# Fitting a minibinder to Stage V sporulation protein G

The site on Stage V sporulation protein G from Fibrobacteraceae posed a mixed chemical problem. Its strands displayed aromatic and aliphatic side chains beside arginines, while the flanking loops offered more nonpolar surface, charges and backbone groups. A 64-residue minibinder had to cover the greasy patches without leaving the polar groups short of partners.

Target sequence: MAAKEKTHEKEKKEWNASGAFDCLAVTSVQVYPFREGPSMGHIKGLASIVLNDQFLIRGLRVMEGENGMFVGYPVDPFFKGEEYRSVCFPMARNLREHIENCVLEKYQASVV

Starting binder: GKSDRLSREDIIELASQVMEEAGGKFAEELLKEFLRRSPKMSAYELFNFMMDLFEEQDRYKESQ

All structures and binding outcomes here were predicted by computer, and none was measured.

In the starting model, the binder's first helix lay against target Tyr32, Phe34, Arg35 and Met40. Its third helix crossed target Tyr32, Leu46 and Arg58, and its N-terminal loop reached target Phe79 and Tyr84. Each trial was built on and compared with the reference, the best design up to that point.

## Trial 1: L6F/D10E

L6F/D10E was predicted to bind more weakly than the start, which remained the reference. In the binder's loop, Phe6 kept leucine's contacts with target Ile43 and Leu46 and added Met40. On the first helix, Glu10 still lay against target Met40 but lost aspartate's hydrogen bond to Ser39, which may have outweighed the added packing.

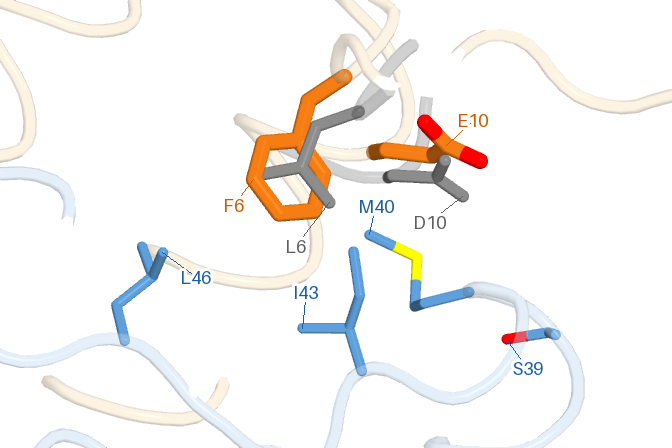
L6F/D10E, with old side chains in gray, new ones in orange, and target Ser39, Met40, Ile43 and Leu46 in blue. These views use one predicted model apiece and draw its polar contacts as dashes; the text follows the consensus of the predictions, so the two can differ.

## Trial 2: L14K/E55D

With L14K/E55D, computed binding went down sharply, and the binder could not be placed reliably. Binder Leu14 had rested on target Phe34 and Leu46, while Glu55, on the third helix, had formed a salt bridge with target Arg58. Putting a charge in a nonpolar patch or shortening the acid could each have been costly.

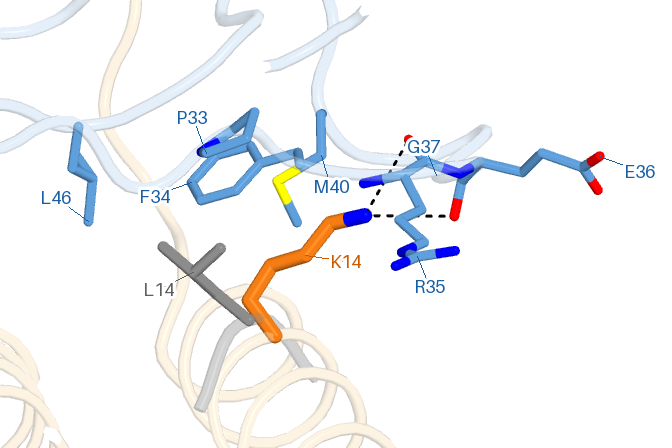
L14K beside target Phe34, Met40 and Leu46.

## Trial 3: N48Q/F54W

N48Q/F54W was predicted to be strongly deleterious. On the binder's third helix, Asn48 had only grazed target Arg58, whereas Phe54 had leaned on target Tyr32. The larger indole may have crowded that tyrosine, but there was no trustworthy structure to check.

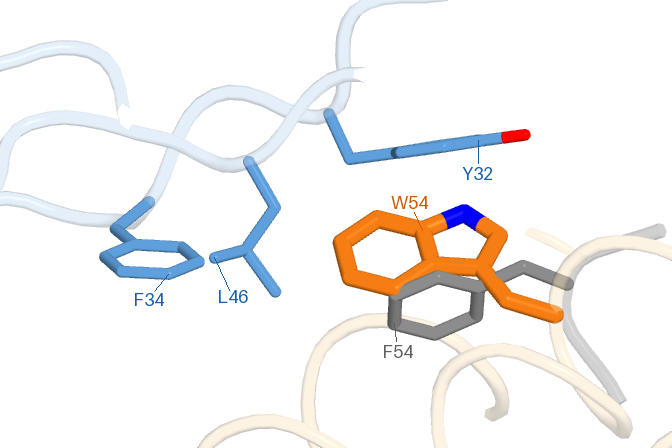
F54W among target Tyr32, Phe34 and Leu46.

## Trial 4: Q17E/D58A

Q17E/D58A underperformed badly in silico, and its binding geometry was uncertain. Binder Gln17, on the first helix, had hydrogen-bonded to the backbone of target Arg35, and Asp58, on the third, to target Tyr32. Glutamate lacks the amide's donor group and alanine has no polar side chain, so both bonds were plausibly at risk.

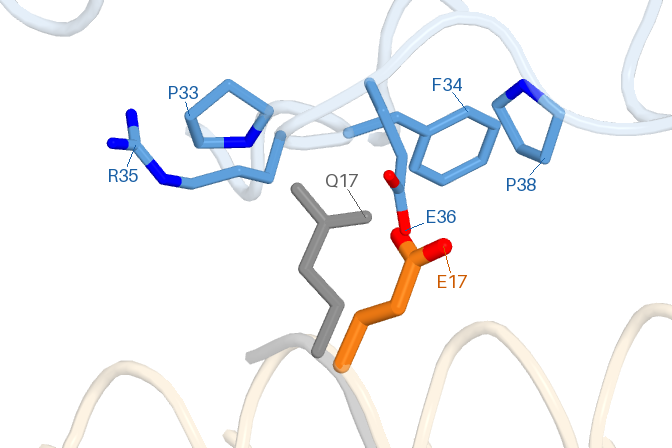
Q17E near target Pro33, Phe34, Arg35 and Glu36.

## Trial 5: D10Y/E13I

D10Y/E13I was expected to reduce affinity. Binder Tyr10 stayed against target Met40 but gave up the hydrogen bond to Ser39. Ile13 brushed target Pro38, where glutamate had had no lasting partner, and binder Gln17 gained a bond to the backbone of target Pro33. These additions apparently did not make up for the loss.

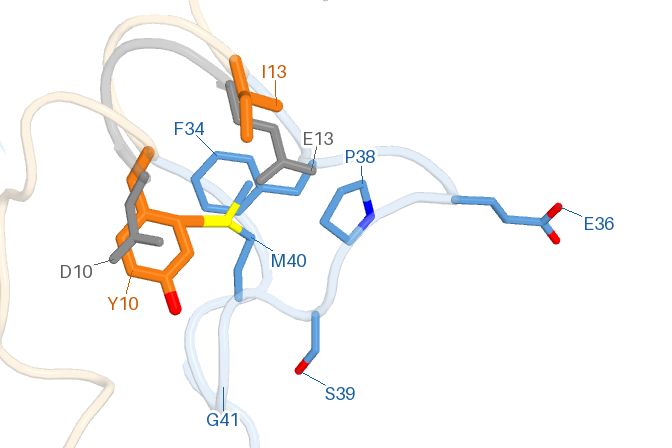
D10Y/E13I along target Pro38, Ser39 and Met40.

## Trial 6: D4K/N48M

Computed binding went far down with D4K/N48M. Lys4 in the binder's loop lay against target Tyr84 as aspartate had, and Met48, like asparagine, hardly reached target Arg58. The contacts did not explain the drop, although a positive charge near target Arg61 might have been unfavorable.

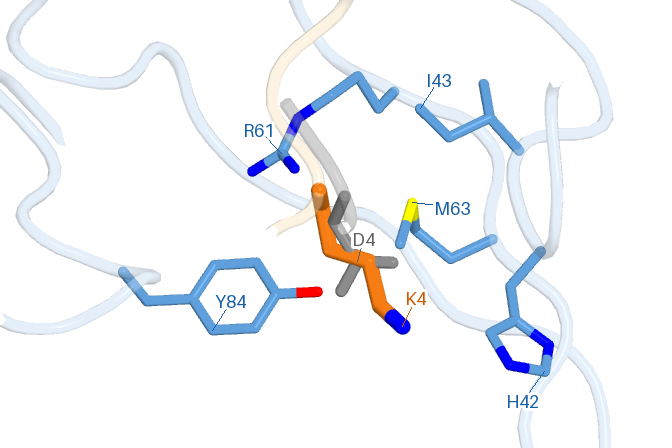
D4K with target Arg61, Met63 and Tyr84.

## Trial 7: L6F/L14Y

L6F/L14Y was predicted to bind much more weakly. Binder Phe6 again added target Met40, and Tyr14 kept the packing against target Phe34 and Leu46 while hydrogen-bonding to the backbones of Tyr32 and Leu46. The richer contacts did not account for the result, though the added rings may have been too bulky.

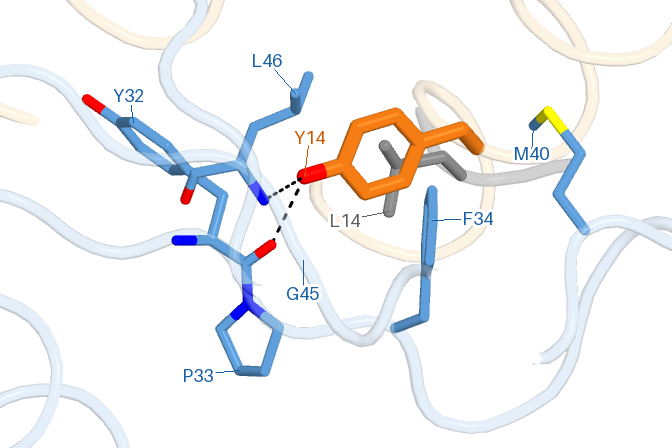
L14Y beside target Tyr32, Phe34 and Leu46.

## Trial 8: F47Y/E55H

F47Y/E55H was expected to reduce affinity greatly, and it gave no dependable model of the complex. Phe47, on the binder's third helix, had covered target Leu46 and Gly59, where a hydroxyl could be hard to bury. His55 removed the negative charge that had paired with target Arg58. Either mutation might have been responsible.

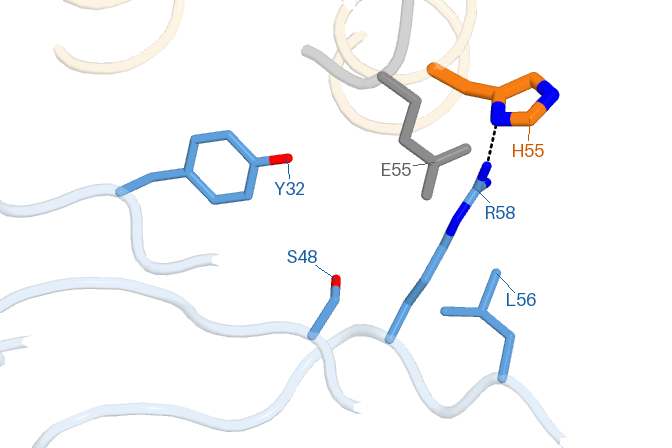
E55H near target Tyr32, Leu56 and Arg58.

## Trial 9: L14I/F54M

L14I/F54M outperformed the start in silico and became the reference. Binder Ile14 kept target Phe34 and exchanged Leu46 for Met40, while Met54 took over phenylalanine's packing against target Tyr32. Binder Leu6 also lost touch with target Leu46. Both mutations changed shape while staying nonpolar, which suggested a better fit, but their contributions could not be separated.

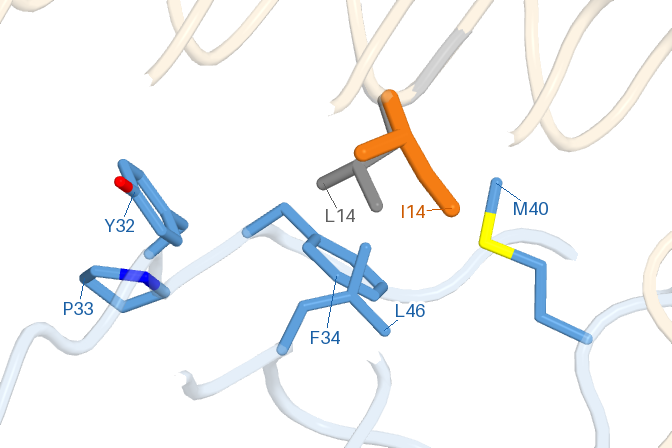
L14I among target Phe34, Met40 and Leu46.

## Trial 10: D4Y/E21K

D4Y/E21K was predicted to bind far more tightly, and it joined L14I/F54M in the reference. In the preceding model, binder Asp4 had touched target Tyr84 and formed a salt bridge with Arg61. Tyr4 instead bonded to Arg61 through its own backbone and lay across target Glu82, Glu83 and Tyr84.

Binder Glu21, paired with target Arg35 at the start, had been left without a stable partner after trial 9. Lys21 reached from the first helix to hydrogen-bond with the backbone of target Ser110. The broad ring, the new bond or both probably outweighed the packing that binder Leu6 and Asp10 lost on target Ile43 and Ser39, respectively.

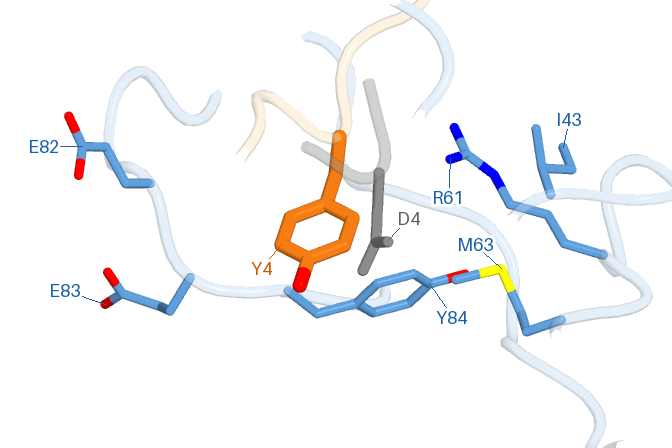
D4Y with target Arg61, Glu82, Glu83 and Tyr84.

## Trial 11: K2Q/Q17N

K2Q/Q17N underperformed the new reference by a wide margin in silico. Binder Asn17 preserved glutamine's contacts with target Phe34 and Arg35, but Gln2 lost lysine's faint contacts with target Gly41 and Glu82. Binder Tyr4 slipped off target Glu82 and Glu83, and Asp10 lost its bond to target Ser39, so the cost may have been indirect.

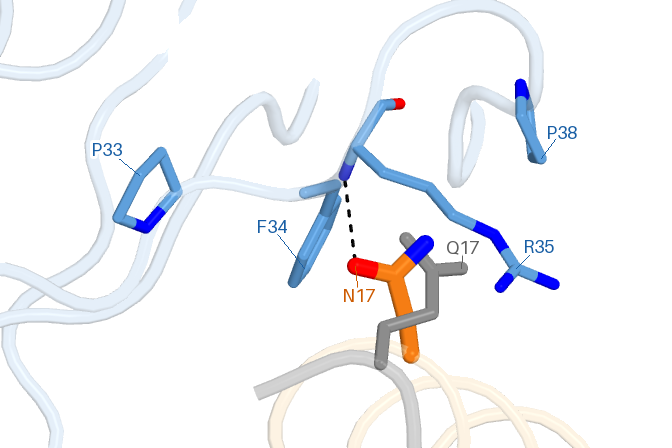
Q17N beside target Phe34 and Arg35.

## Trial 12: D10N/E13K

For D10N/E13K, the prediction was strongly deleterious. Binder Asn10 kept the bond to target Ser39 and also engaged its backbone, while Lys13 lay on target Met40 as Glu13 did in the reference. These local contacts offered no explanation. The shift toward positive charge may have mattered, as may the departure of binder Tyr4 from target Glu82 and Glu83.

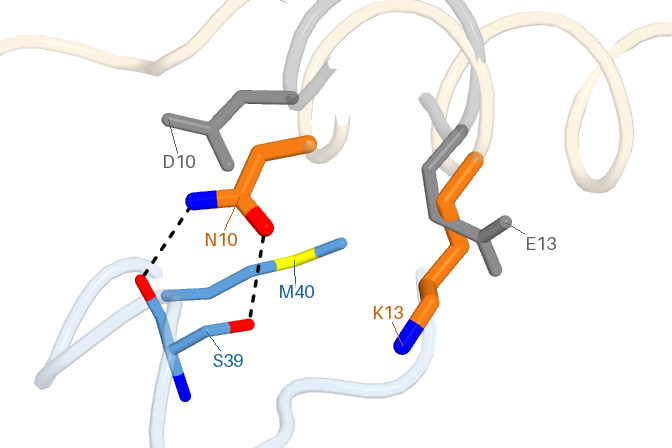
D10N/E13K next to target Ser39 and Met40.

## Trial 13: K2V/Y4W

Computed binding went down with K2V/Y4W. Binder Val2 settled against target His42, and Trp4 retained tyrosine's contacts while adding a hydrogen bond to the backbone of target Glu82. Binder Lys21, however, lost its bond to target Ser110, so gains in the loop may have been paid for elsewhere.

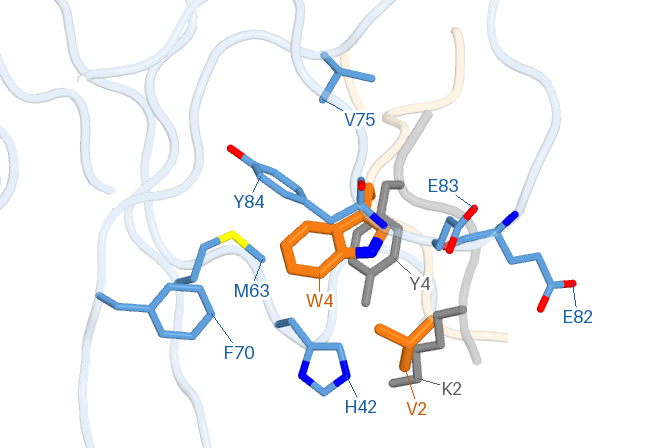
K2V/Y4W with target His42, Glu82, Glu83 and Tyr84.

## Trial 14: I14G/K21R

I14G/K21R was predicted to bind far more weakly, and the binder shifted on the target. Gly14 left little of isoleucine's contact with target Phe34 and Met40, while Arg21 bonded to the backbone of target Pro33 in place of Ser110. Glycine probably left a hollow and may have loosened the helix, though its effect was not isolated.

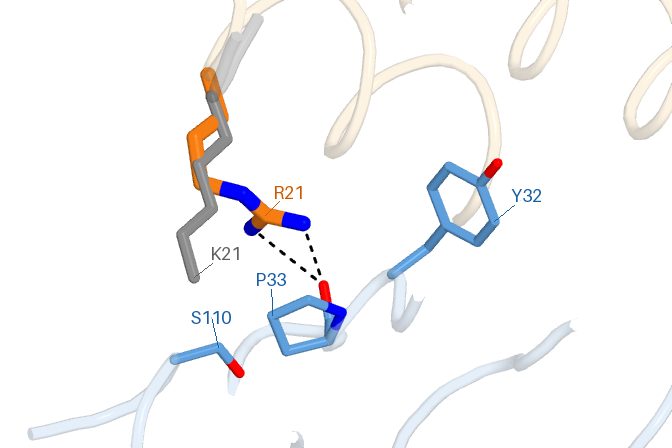
K21R near target Tyr32, Pro33 and Ser110.

## Trial 15: F47Y/D58N

F47Y/D58N was expected to reduce affinity markedly. Binder Tyr47 only skimmed target Leu46 and Gly59, whereas phenylalanine had packed against Leu46. Asn58 hydrogen-bonded to target Gln30 but lost aspartate's bond and packing with Tyr32. Both mutations appeared to loosen the third helix's hold on the strands.

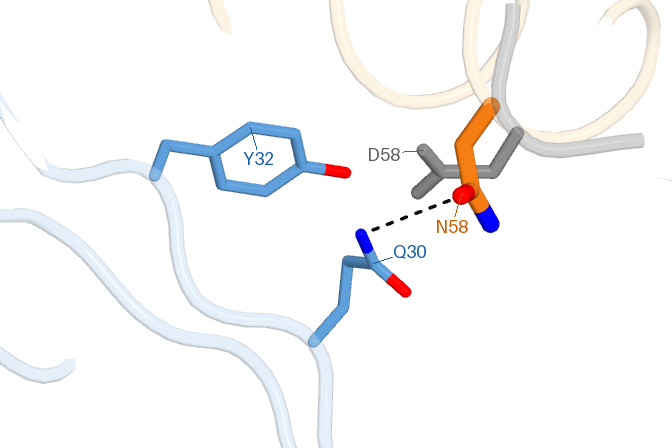
D58N beside target Gln30 and Tyr32.

## Trial 16: G1R/M51D

With G1R/M51D, computed binding went down steeply, and no reliable arrangement emerged. Binder Gly1 had scarcely met target Glu82, while Met51 on the third helix had lain against target Arg58. An acid might seem to suit arginine, but aspartate offers little packing surface and may have been repelled by binder Asp52 and Glu55.

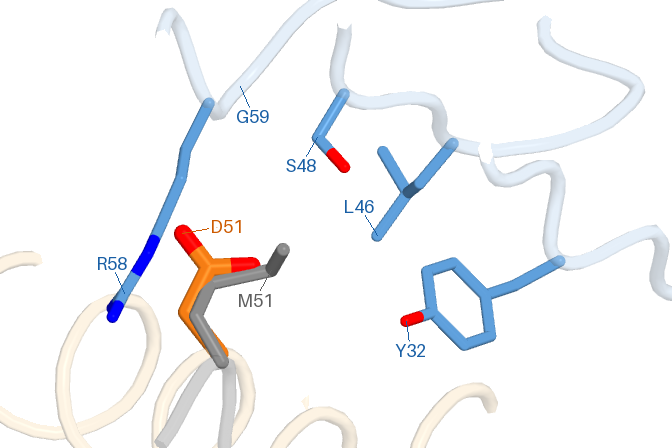
M51D among target Tyr32, Leu46 and Arg58.

## Trial 17: D10N/I14Q

D10N/I14Q was predicted to be highly deleterious, and its position on the target was left in doubt. Binder Asp10 had bonded to target Ser39, and Ile14 had nestled against target Phe34 and Met40. A polar amide probably suited that greasy patch poorly, although D10N had also been part of an earlier large decline.

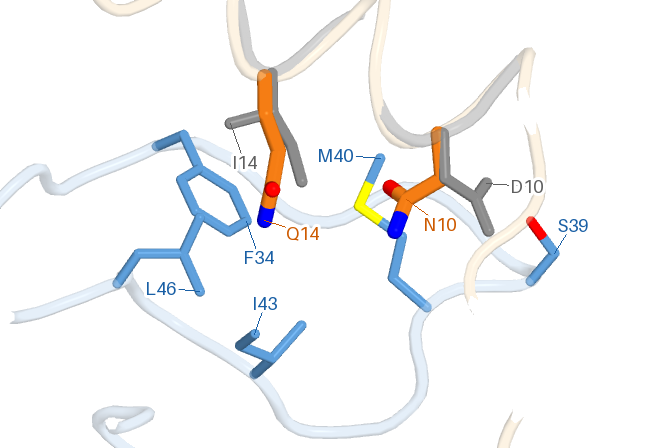
D10N/I14Q laid onto the reference's pose, with target Phe34, Ser39 and Met40.

## Trial 18: E13I/Q17W

E13I/Q17W greatly underperformed the reference in silico. Binder Ile13 kept target Met40 and added Pro38. Trp17 left target Phe34 and Arg35 for Glu36, Gly37 and Pro38, bonding to the Glu36 backbone. The binder moved, its Tyr4 lost target Glu82 and Glu83, and its Arg5 lost a bond to the backbone of target Phe79. The new contacts seemed to come at the expense of the N-terminal loop.

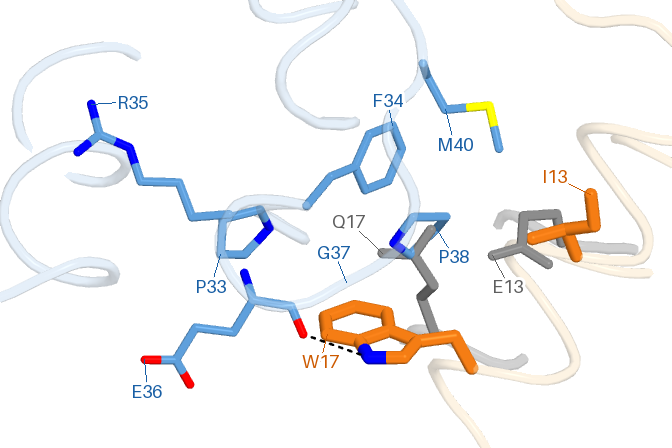
E13I/Q17W along target Phe34, Arg35, Glu36, Pro38 and Met40.

## The final design: D4Y/L14I/E21K/F54M

The best design overall came from trial 10. Its interface was modelled with confidence, and it was predicted to bind far more tightly than the start.

Final binder: GKSYRLSREDIIEIASQVMEKAGGKFAEELLKEFLRRSPKMSAYELFNFMMDLMEEQDRYKESQ

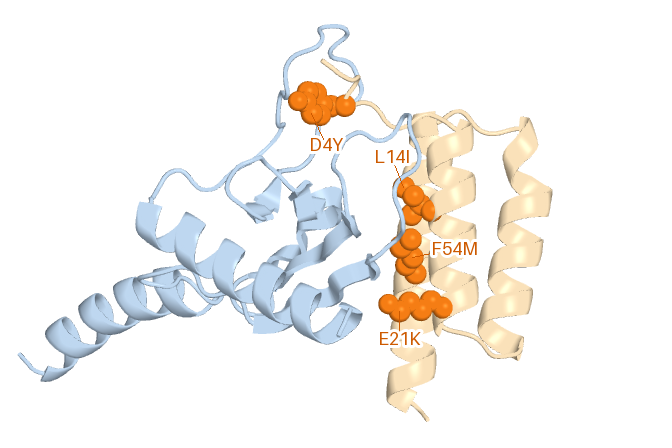
The final complex, with the target in pale blue, the binder in pale orange and the side chains of D4Y/L14I/E21K/F54M as orange spheres.

## What the target wanted from a binder

The predictions favored a nonpolar center, with binder Ile14 against target Phe34 and Met40, Phe47 against target Leu46, and Val18 and Met54 against target Tyr32. Target Arg58 was met by both packing, from binder Met51, and negative charge, from Asp52 and Glu55.

Around that center, they favored hydrogen bonds from binder Asp10 to target Ser39, from Asp58 to target Tyr32, and from Gln17 and Lys21 to the target backbone at Arg35 and Ser110, respectively. In the binder's loop, the ring of Tyr4 covered target Glu82 to Tyr84, while Arg5 held the backbone of target Phe79.

Because mutations came in pairs, preferences at single positions remained inferences. The predictions disfavored designs with a charged, polar, aromatic or absent side chain at binder position 14, tyrosine at 47, aspartate at 51 or tryptophan at 54, as well as every design that replaced Asp10, Gln17, Glu55 or Asp58. Extra local contacts often accompanied weaker computed binding, and the predictions favored keeping the loop and both contacting helices seated together.